Researcher: Which surface of the target does the binder cover? The target is a stress-response A/B barrel domain-containing protein from Armatimonadota, and the binder is an 83-residue minibinder.

Target sequence: MFFHAVYFYPREDAQPGDAEALAEGCRTLASIPGLTFFSVGHAAGTPREVVDNSYAVALLTAFADTAGHDVYQDHPVHLAFIAANKHLWSRVQVYDSIVE

Starting binder: SRRLRELKRRFEAAMGDEFDAGAFADVSLGLWEALKGEPRMFALLRKMDRHYVKMVYDGEDDSIFFAAADDFYRAFADYAERN

Predicted complex (target, then binder):
């Protein structure tokens, strides 16, 4: 299983509602074929020092294999998401992992 | 076919004087559906789309995306005329 975890960080000039707008944008990605897991969320706010609570939106996805992830990356729905929402984040952090 | 010529016109408009990312994403959906059964055309489409993603997320030079888009367009224009 291929796990694709994406964390979107807010802009310095972020406005009220920007995080929810980005989360709604992320939810459009659910229609891409090959997803075996899909979730959109936010930082839980747990207090441990190792926890990064500074991101605005967590997009957590899984695929059967690397090929499924490659289709997702190239898919027009993903391109539309980027075009509509890239103004809402300052940077992204991605963790791609193979899960047995 | 009329569908393929329409997709070609929409692609040309998206790549016009100023790149229109929204129009590009919209036409890419139609192109995906029309070309997913055509291995050579689909490979060029996917390469172009991958370089768009790398341009936005990874800071890849936009000239690489536009070169891949030119490669796709030349092949697609010929394909659309024949079909």
């Amino acid at each position: 299983m291929f796990f694709h975890a994406v964390y979107f960080y807010p802009r310095e000039d972020a406005q009220p509602g920007d995080a929810e707008a980005l989360a709604e944008g992320c939810r459009t990605l659910a229609s891409i074929p090959g997803l075996t897991f899909f979730s959109v969320g936010h930082a839980a706010g747990t207090p441990r020092e190792v926890v990064d609570n500074s991101y605005a939106v967590a997009l957590l996805t899984a695929f059967a294999d690397t090929a499924g992830h490659d289709v997702y990356q190239d898919h027009p729905v993903h391109l539309a998401f980027i075009a509509a929402n890239k103004h809402l984040w300052s940077r992204v952090q991605v963790y791609d992992s193979i899960v047995e | 076919s009329r569908r393929l010529r329409e997709l070609k016109r929409r692609f040309e408009a998206a790549m016009g004087d100023e790149f229109d990312a929204g129009a590009f994403a919209d036409v890419s959906l139609g192109l995906w559906e029309a070309l997913k059964g055509e291995p050579r055309m689909f490979a060029l489409l996917r390469k172009m789309d991958r370089h768009y993603v790398k341009m936005v997320y990874d800071g890849e030079d936009d000239s690489i995306f536009f070169a891949a888009a030119d490669d796709f367009y030349r092949a697609f224009a010929d394909y659309a005329e024949r079909n």

Modeller: It covers a mostly helical stretch from Asp70 to Lys86, plus Trp89 and Val92 in the sheet, using its own second and third helices. Every residue we mention from 70 upward is the target's, and the rest are the binder's. All structures and binding outcomes here are computed, with nothing measured in an assay.

Researcher: The starting design is our baseline. How does Val53His change binding? The binder's valine rests against target His78.

Modeller: It erodes predicted binding severely. No reliable pose emerges, so there are no contacts to read, but the larger, more polar histidine may not fit the valine's space.

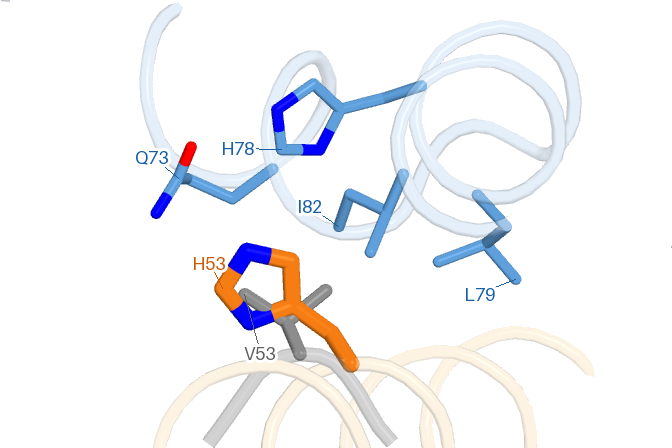
Val53His, with the old side chain in gray, the new one in orange, and target Gln73, His78, Leu79 and Ile82 in blue. Only one of the repeated predictions is pictured each time, with dashes for its possible hydrogen bonds; only those that persist from model to model count as bonds in the text.

Researcher: Binder Gly22 only grazes target Ala83. Which binds more tightly, Gly22Leu or the baseline?

Modeller: The Gly22Leu variant, by prediction, and it becomes the baseline. Leucine lies against both Ala83 and Ala84, probably covering small nonpolar side chains that glycine leaves exposed.

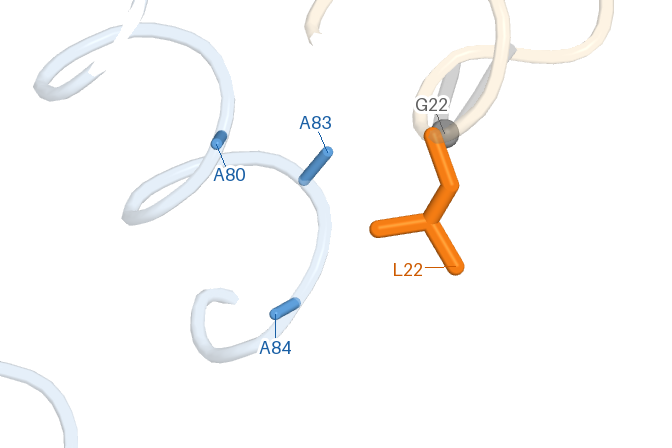
Gly22Leu beside target Ala80, Ala83 and Ala84.

Researcher: Binder Arg50 forms salt bridges with target Asp70 and Asp74. Does Arg50Gln push affinity up or down?

Modeller: Down, in the prediction. The neutral glutamine loses both bridges and hardly reaches Asp74. Binder Trp32 and Tyr57 gain some packing, but apparently too little to replace that hold on the acidic patch.

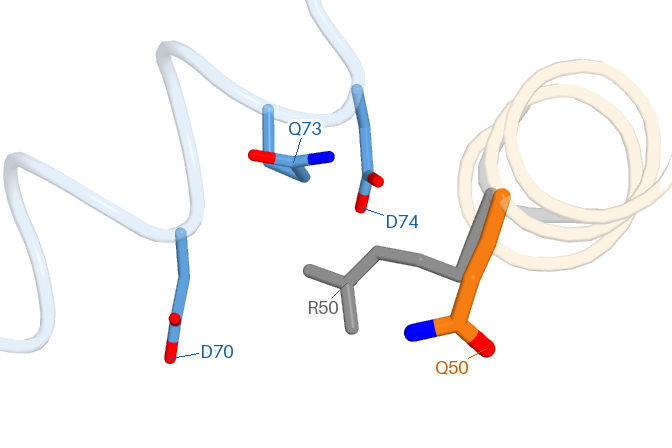
Arg50Gln with target Asp70, Gln73 and Asp74.

Researcher: Does Arg46Asn + Arg50Lys cost us anything? Alongside Arg50's bridges, binder Arg46 hydrogen-bonds to the backbone of target Asp70, touches Val71 and forms a salt bridge with Asp74.

Modeller: Yes, much of the predicted binding is lost. Both new side chains merely brush Asp74, so lysine's positive charge does not preserve the bridges here. This round cannot divide the blame between the edits.

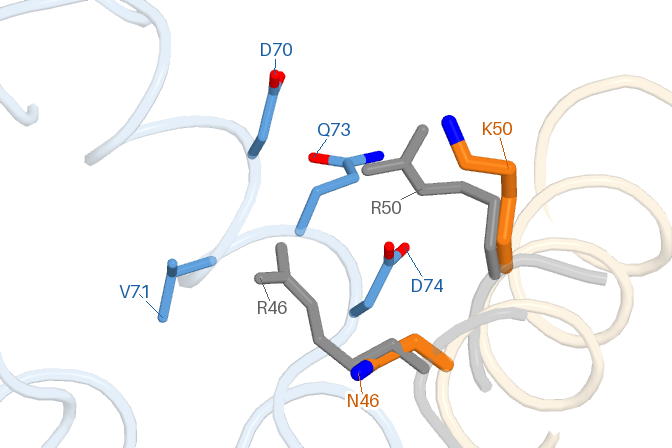
Arg46Asn + Arg50Lys with target Asp70, Val71, Gln73 and Asp74.

Researcher: What does Phe24Asn + Val56Asp do to binding? Binder Phe24 sits on target Leu79, and Val56 on Ile82 and Lys86.

Modeller: It sharply erodes predicted binding, leaving no dependable pose. Both edits put polar groups where hydrophobic side chains meet, which is a plausible cause, though neither is tested alone.

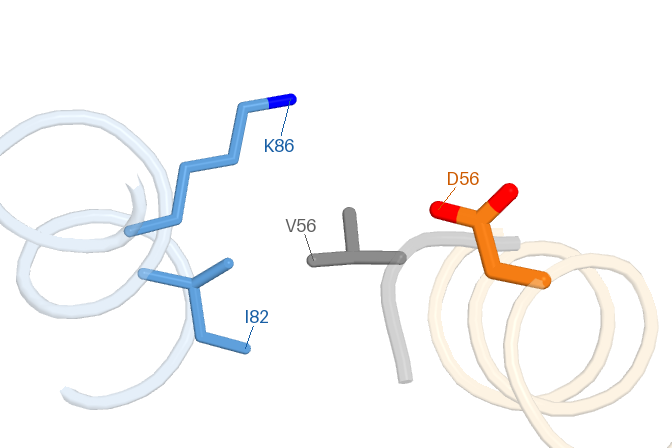
Val56Asp, laid onto the earlier design's pose, with target Ile82 and Lys86.

Researcher: Compare Arg46Val with the baseline, where that arginine holds target Asp70, Val71 and Asp74. Which binds more tightly?

Modeller: The baseline, by a wide predicted margin. Valine still touches Asp74, but the salt bridge, backbone hydrogen bond and Val71 contact disappear. The position seems to need arginine's reach and charged tip.

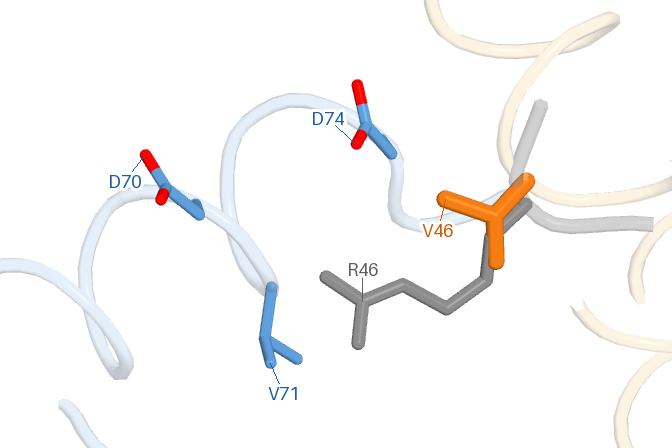
Arg46Val near target Asp70, Val71 and Asp74.

Researcher: Arg50Asn replaces the other arginine, the one bridging target Asp70 and Asp74. Does affinity go up or down?

Modeller: Neither direction, it seems from the prediction, so the baseline keeps Arg50. Asparagine gives up the bridges but lies against Asp74 and hydrogen-bonds to it. Since glutamine hardly engages that residue, a good contact with Asp74 may matter more here than charge.

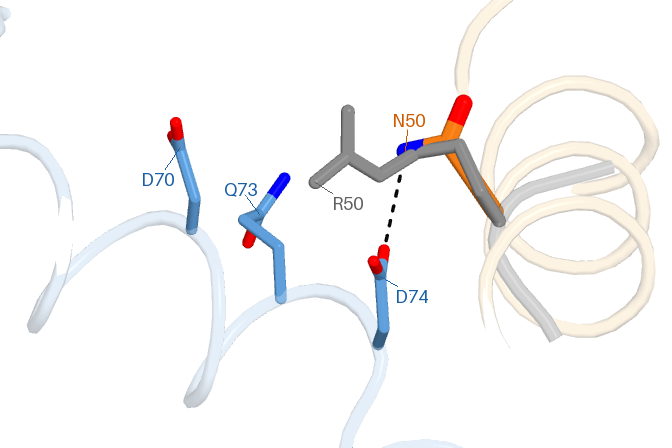
Arg50Asn with target Asp70, Gln73 and Asp74.

Researcher: Is there a cost to Ala21Asp + Leu29Met? Binder Ala21 just skims target Ala83, and Leu29 leans on Pro76.

Modeller: No, predicted binding improves, and both edits join Leu22 in the baseline. Asp21 sits against Ala83 and forms a salt bridge with Lys86, while Met29 spans Pro76 and Val77. Binder Ser28 loses its Pro76 contact. The gain could come from the charge pair, the wider packing or both.

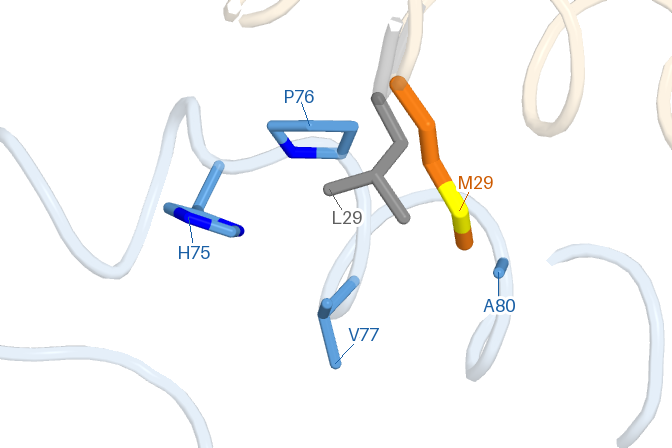
Leu29Met beside target His75, Pro76, Val77 and Ala80.

Researcher: How does Leu22Glu + Trp32Tyr change binding? Binder Leu22 covers target Ala83 and Ala84, while Trp32 spreads over Val71, Asp74, His75 and Pro76.

Modeller: It erodes predicted binding. Glu22 keeps only Ala83, and Tyr32 only His75 and Pro76. Binder Arg46 also comes off Val71, and Asp49 off Asp74, although Tyr57 gains a hydrogen bond to His78. Reduced coverage at either edited site could be responsible.

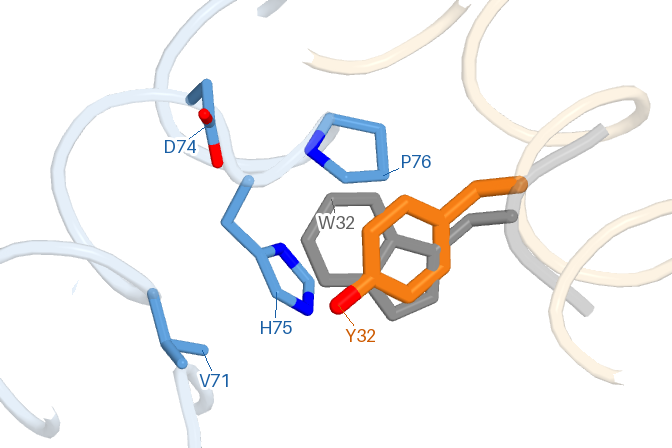
Trp32Tyr with target Val71, Asp74, His75 and Pro76.

Researcher: Phe24Met replaces the ring resting on target Leu79. Which is tighter, variant or baseline?

Modeller: Neither; they look equivalent as modelled, and Phe24 stays. Methionine also rests on Leu79, suggesting that this contact needs hydrophobic bulk without requiring a ring.

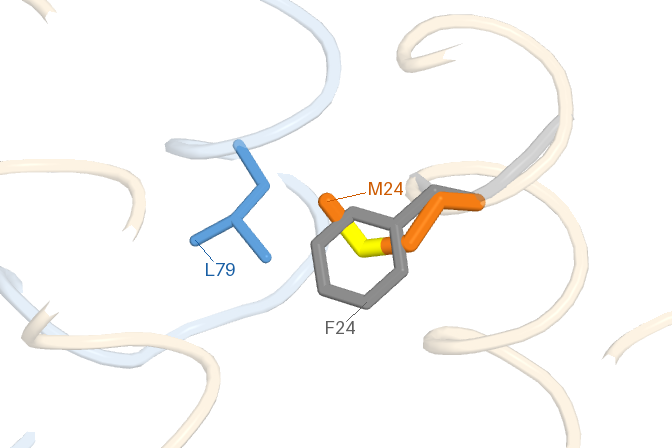
Phe24Met next to target Leu79.

Researcher: Which way does Leu22Tyr move affinity? The leucine lies across target Ala83 and Ala84.

Modeller: Predicted affinity hardly moves, so Leu22 stays. Tyrosine covers the same alanines, and its extra size appears to bring neither benefit nor penalty.

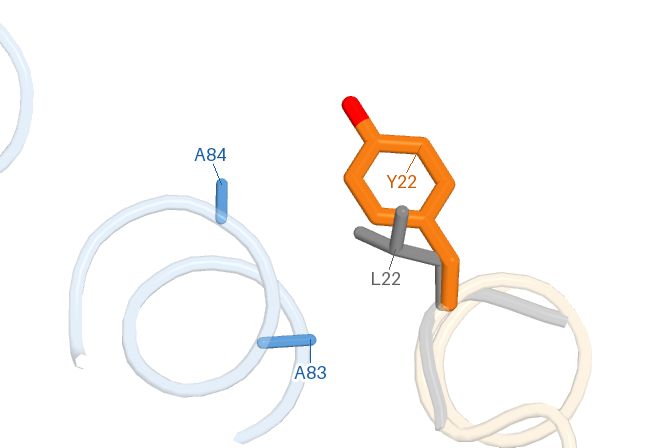
Leu22Tyr beside target Ala83 and Ala84.

Researcher: Does Trp32His cost us binding? It replaces the ring system covering target Val71, Asp74, His75 and Pro76.

Modeller: Yes, binding is predicted to fall. Histidine retains only Pro76. Binder Arg46 and Asp49 lose packing, and Arg50 loses its bridge to Asp70, so tryptophan may also help seat the neighboring helix.

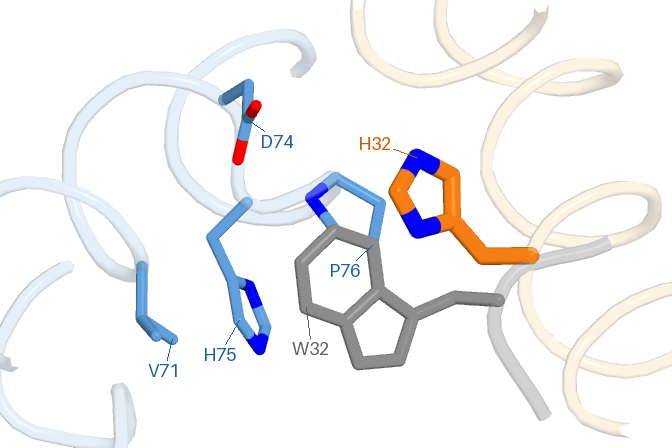
Trp32His with target Val71, Asp74, His75 and Pro76.

Researcher: And what does Trp32Leu do, on that same target patch?

Modeller: It erodes predicted binding heavily. Leucine too reaches only Pro76. Binder Arg46 and Asp49 again lose packing, and Arg46 loses its hydrogen bond to the Asp70 backbone. Being hydrophobic seems insufficient without the broad, flat ring system.

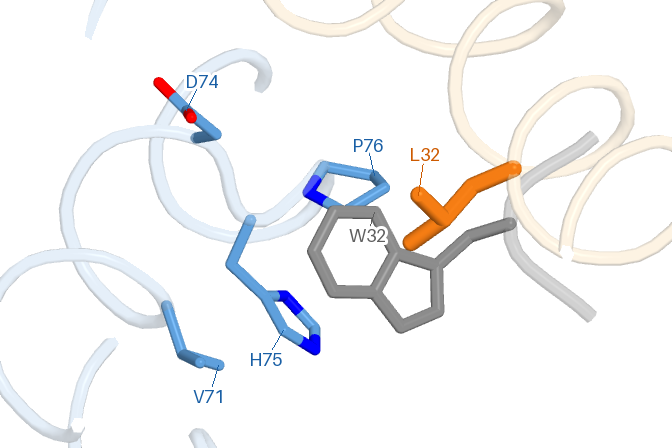
Trp32Leu with target Val71, Asp74, His75 and Pro76.

Researcher: Binder Asp21 touches target Ala83 and pairs with Lys86. Does Asp21Glu or the baseline bind more tightly?

Modeller: They look equivalent in the prediction, and Asp21 stays. Glutamate keeps the Lys86 bridge without the Ala83 contact, which suggests that the charge pair is the more useful of those interactions.

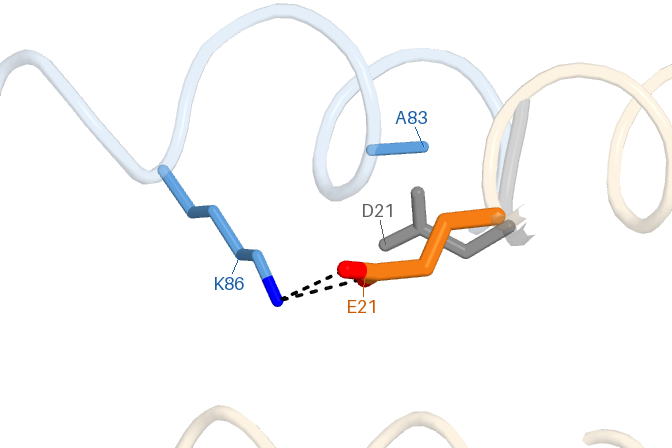
Asp21Glu near target Ala83 and Lys86.

Researcher: Take Trp32Tyr by itself, where tryptophan reaches from target Val71 to Pro76. Up or down?

Modeller: Predicted affinity goes down. Tyrosine holds only Pro76, and the binder's third helix loses the same contacts as with histidine. Binder Tyr57 gains a hydrogen bond to His78, as with every Trp32 replacement so far, but that apparently cannot offset the smaller ring.

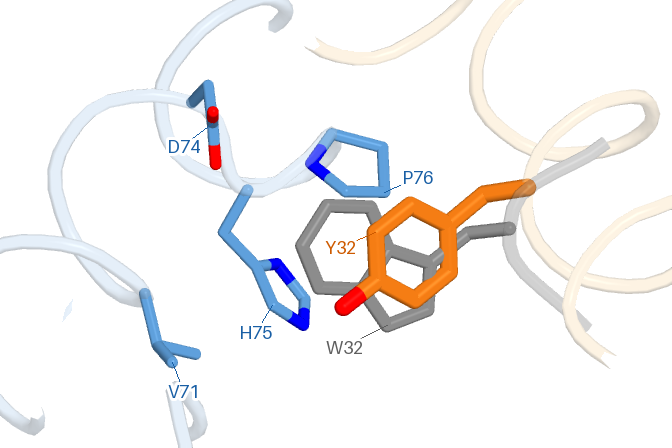
Trp32Tyr with target Val71, Asp74, His75 and Pro76.

Researcher: Does Val53Ile cost anything? In this baseline, the binder's valine nestles against target His78 and Ile82.

Modeller: Yes, the predicted loss is large. Isoleucine keeps both contacts and adds Leu79, but binder Asp49 leaves Asp74, and Arg50 loses its hydrogen bond and salt bridge to Asp70. Together with the histidine result, this suggests a tight space where extra bulk displaces the helix.

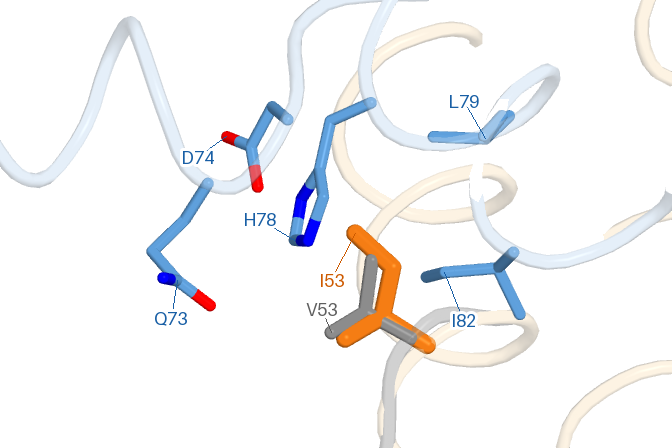
Val53Ile among target Gln73, Asp74, His78, Leu79 and Ile82.

Researcher: Binder Ala25 sits against target Leu79 and Ala80. How does Ala25Ile change binding?

Modeller: It greatly erodes predicted binding. Isoleucine touches the same residues, but binder Asp21 and Leu22 both lose Ala83, and the bridge to Lys86 breaks. The branched side chain probably props that end of the second helix away from the target.

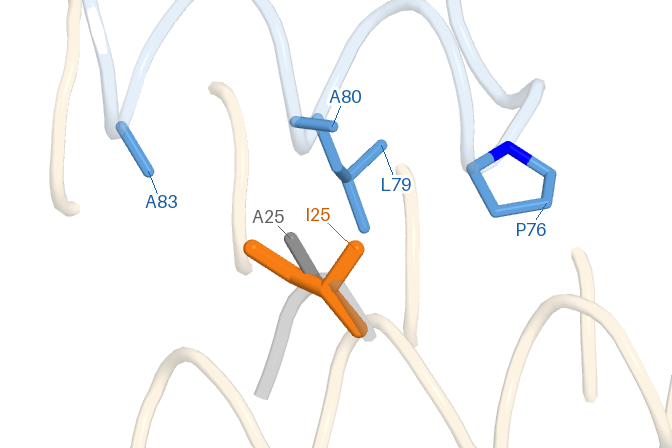
Ala25Ile with target Pro76, Leu79, Ala80 and Ala83.

Researcher: Binder Asp49 lies against target Asp74 and Leu79. Which binds more tightly, Asp49Asn or the baseline?

Modeller: The Asp49Asn variant is predicted to, and it becomes the baseline. Asparagine keeps both contacts and adds a hydrogen bond to the Asp74 backbone, while binder Ser28 regains Pro76. The amide likely helps by supplying a donor and removing repulsion between neighboring acids, with little change in size.

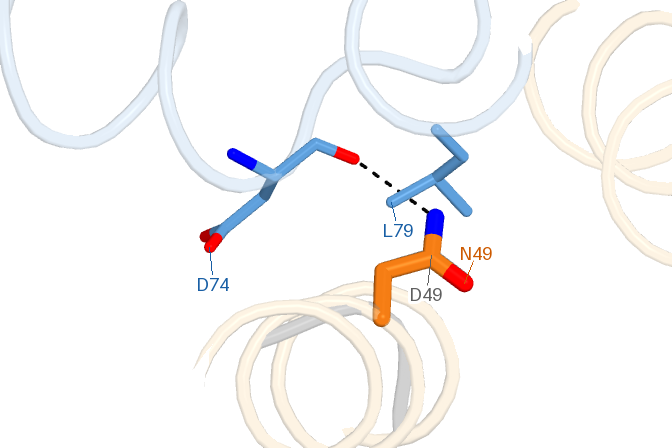
Asp49Asn beside target Asp74 and Leu79.

Researcher: Which design ranks best overall?

Modeller: The one carrying Ala21Asp + Gly22Leu + Leu29Met + Asp49Asn. It is predicted to bind far better than the start, with a confidently modelled interface.

Its sequence: SRRLRELKRRFEAAMGDEFDDLAFADVSMGLWEALKGEPRMFALLRKMNRHYVKMVYDGEDDSIFFAAADDFYRAFADYAERN

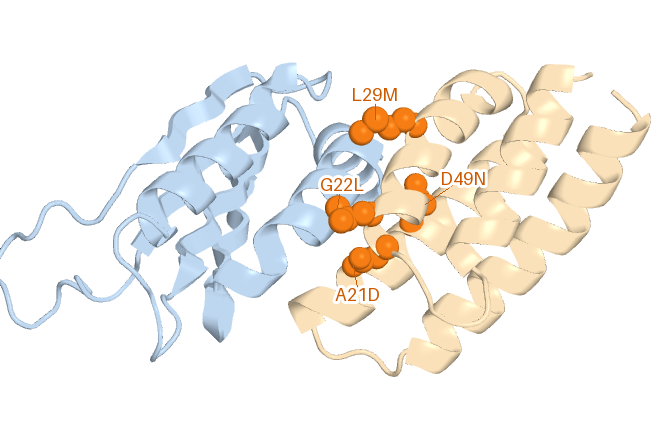
The whole final complex, with the target in pale blue, the binder in pale orange and side chains that differ from the start as orange spheres.

Researcher: So what does this target want from a binder?

Modeller: Around the target's acidic Asp70 and Asp74, the predictions favor arginine at binder position 46, neutral asparagine over aspartate at 49, and a side chain at 50 that engages Asp74, as arginine and asparagine do. Beside them they favor Trp32, which covers the patch from Val71 to Pro76 and outperforms every smaller replacement tried.

Along the target's nonpolar helix face, they favor leucine or tyrosine at binder position 22 and phenylalanine or methionine at 24. An acid at 21 facing Lys86 and methionine at 29 are favored as a pair. Binder Tyr52, Val56 and Tyr57 complete the packing around Ile82, though none is edited alone.

The predictions argue against shrinking Trp32, shortening Arg46, or making positions 24 and 56 polar together. They also argue against enlarging Ala25 or Val53, where small side chains appear to let both helices lie close enough for the other contacts to form.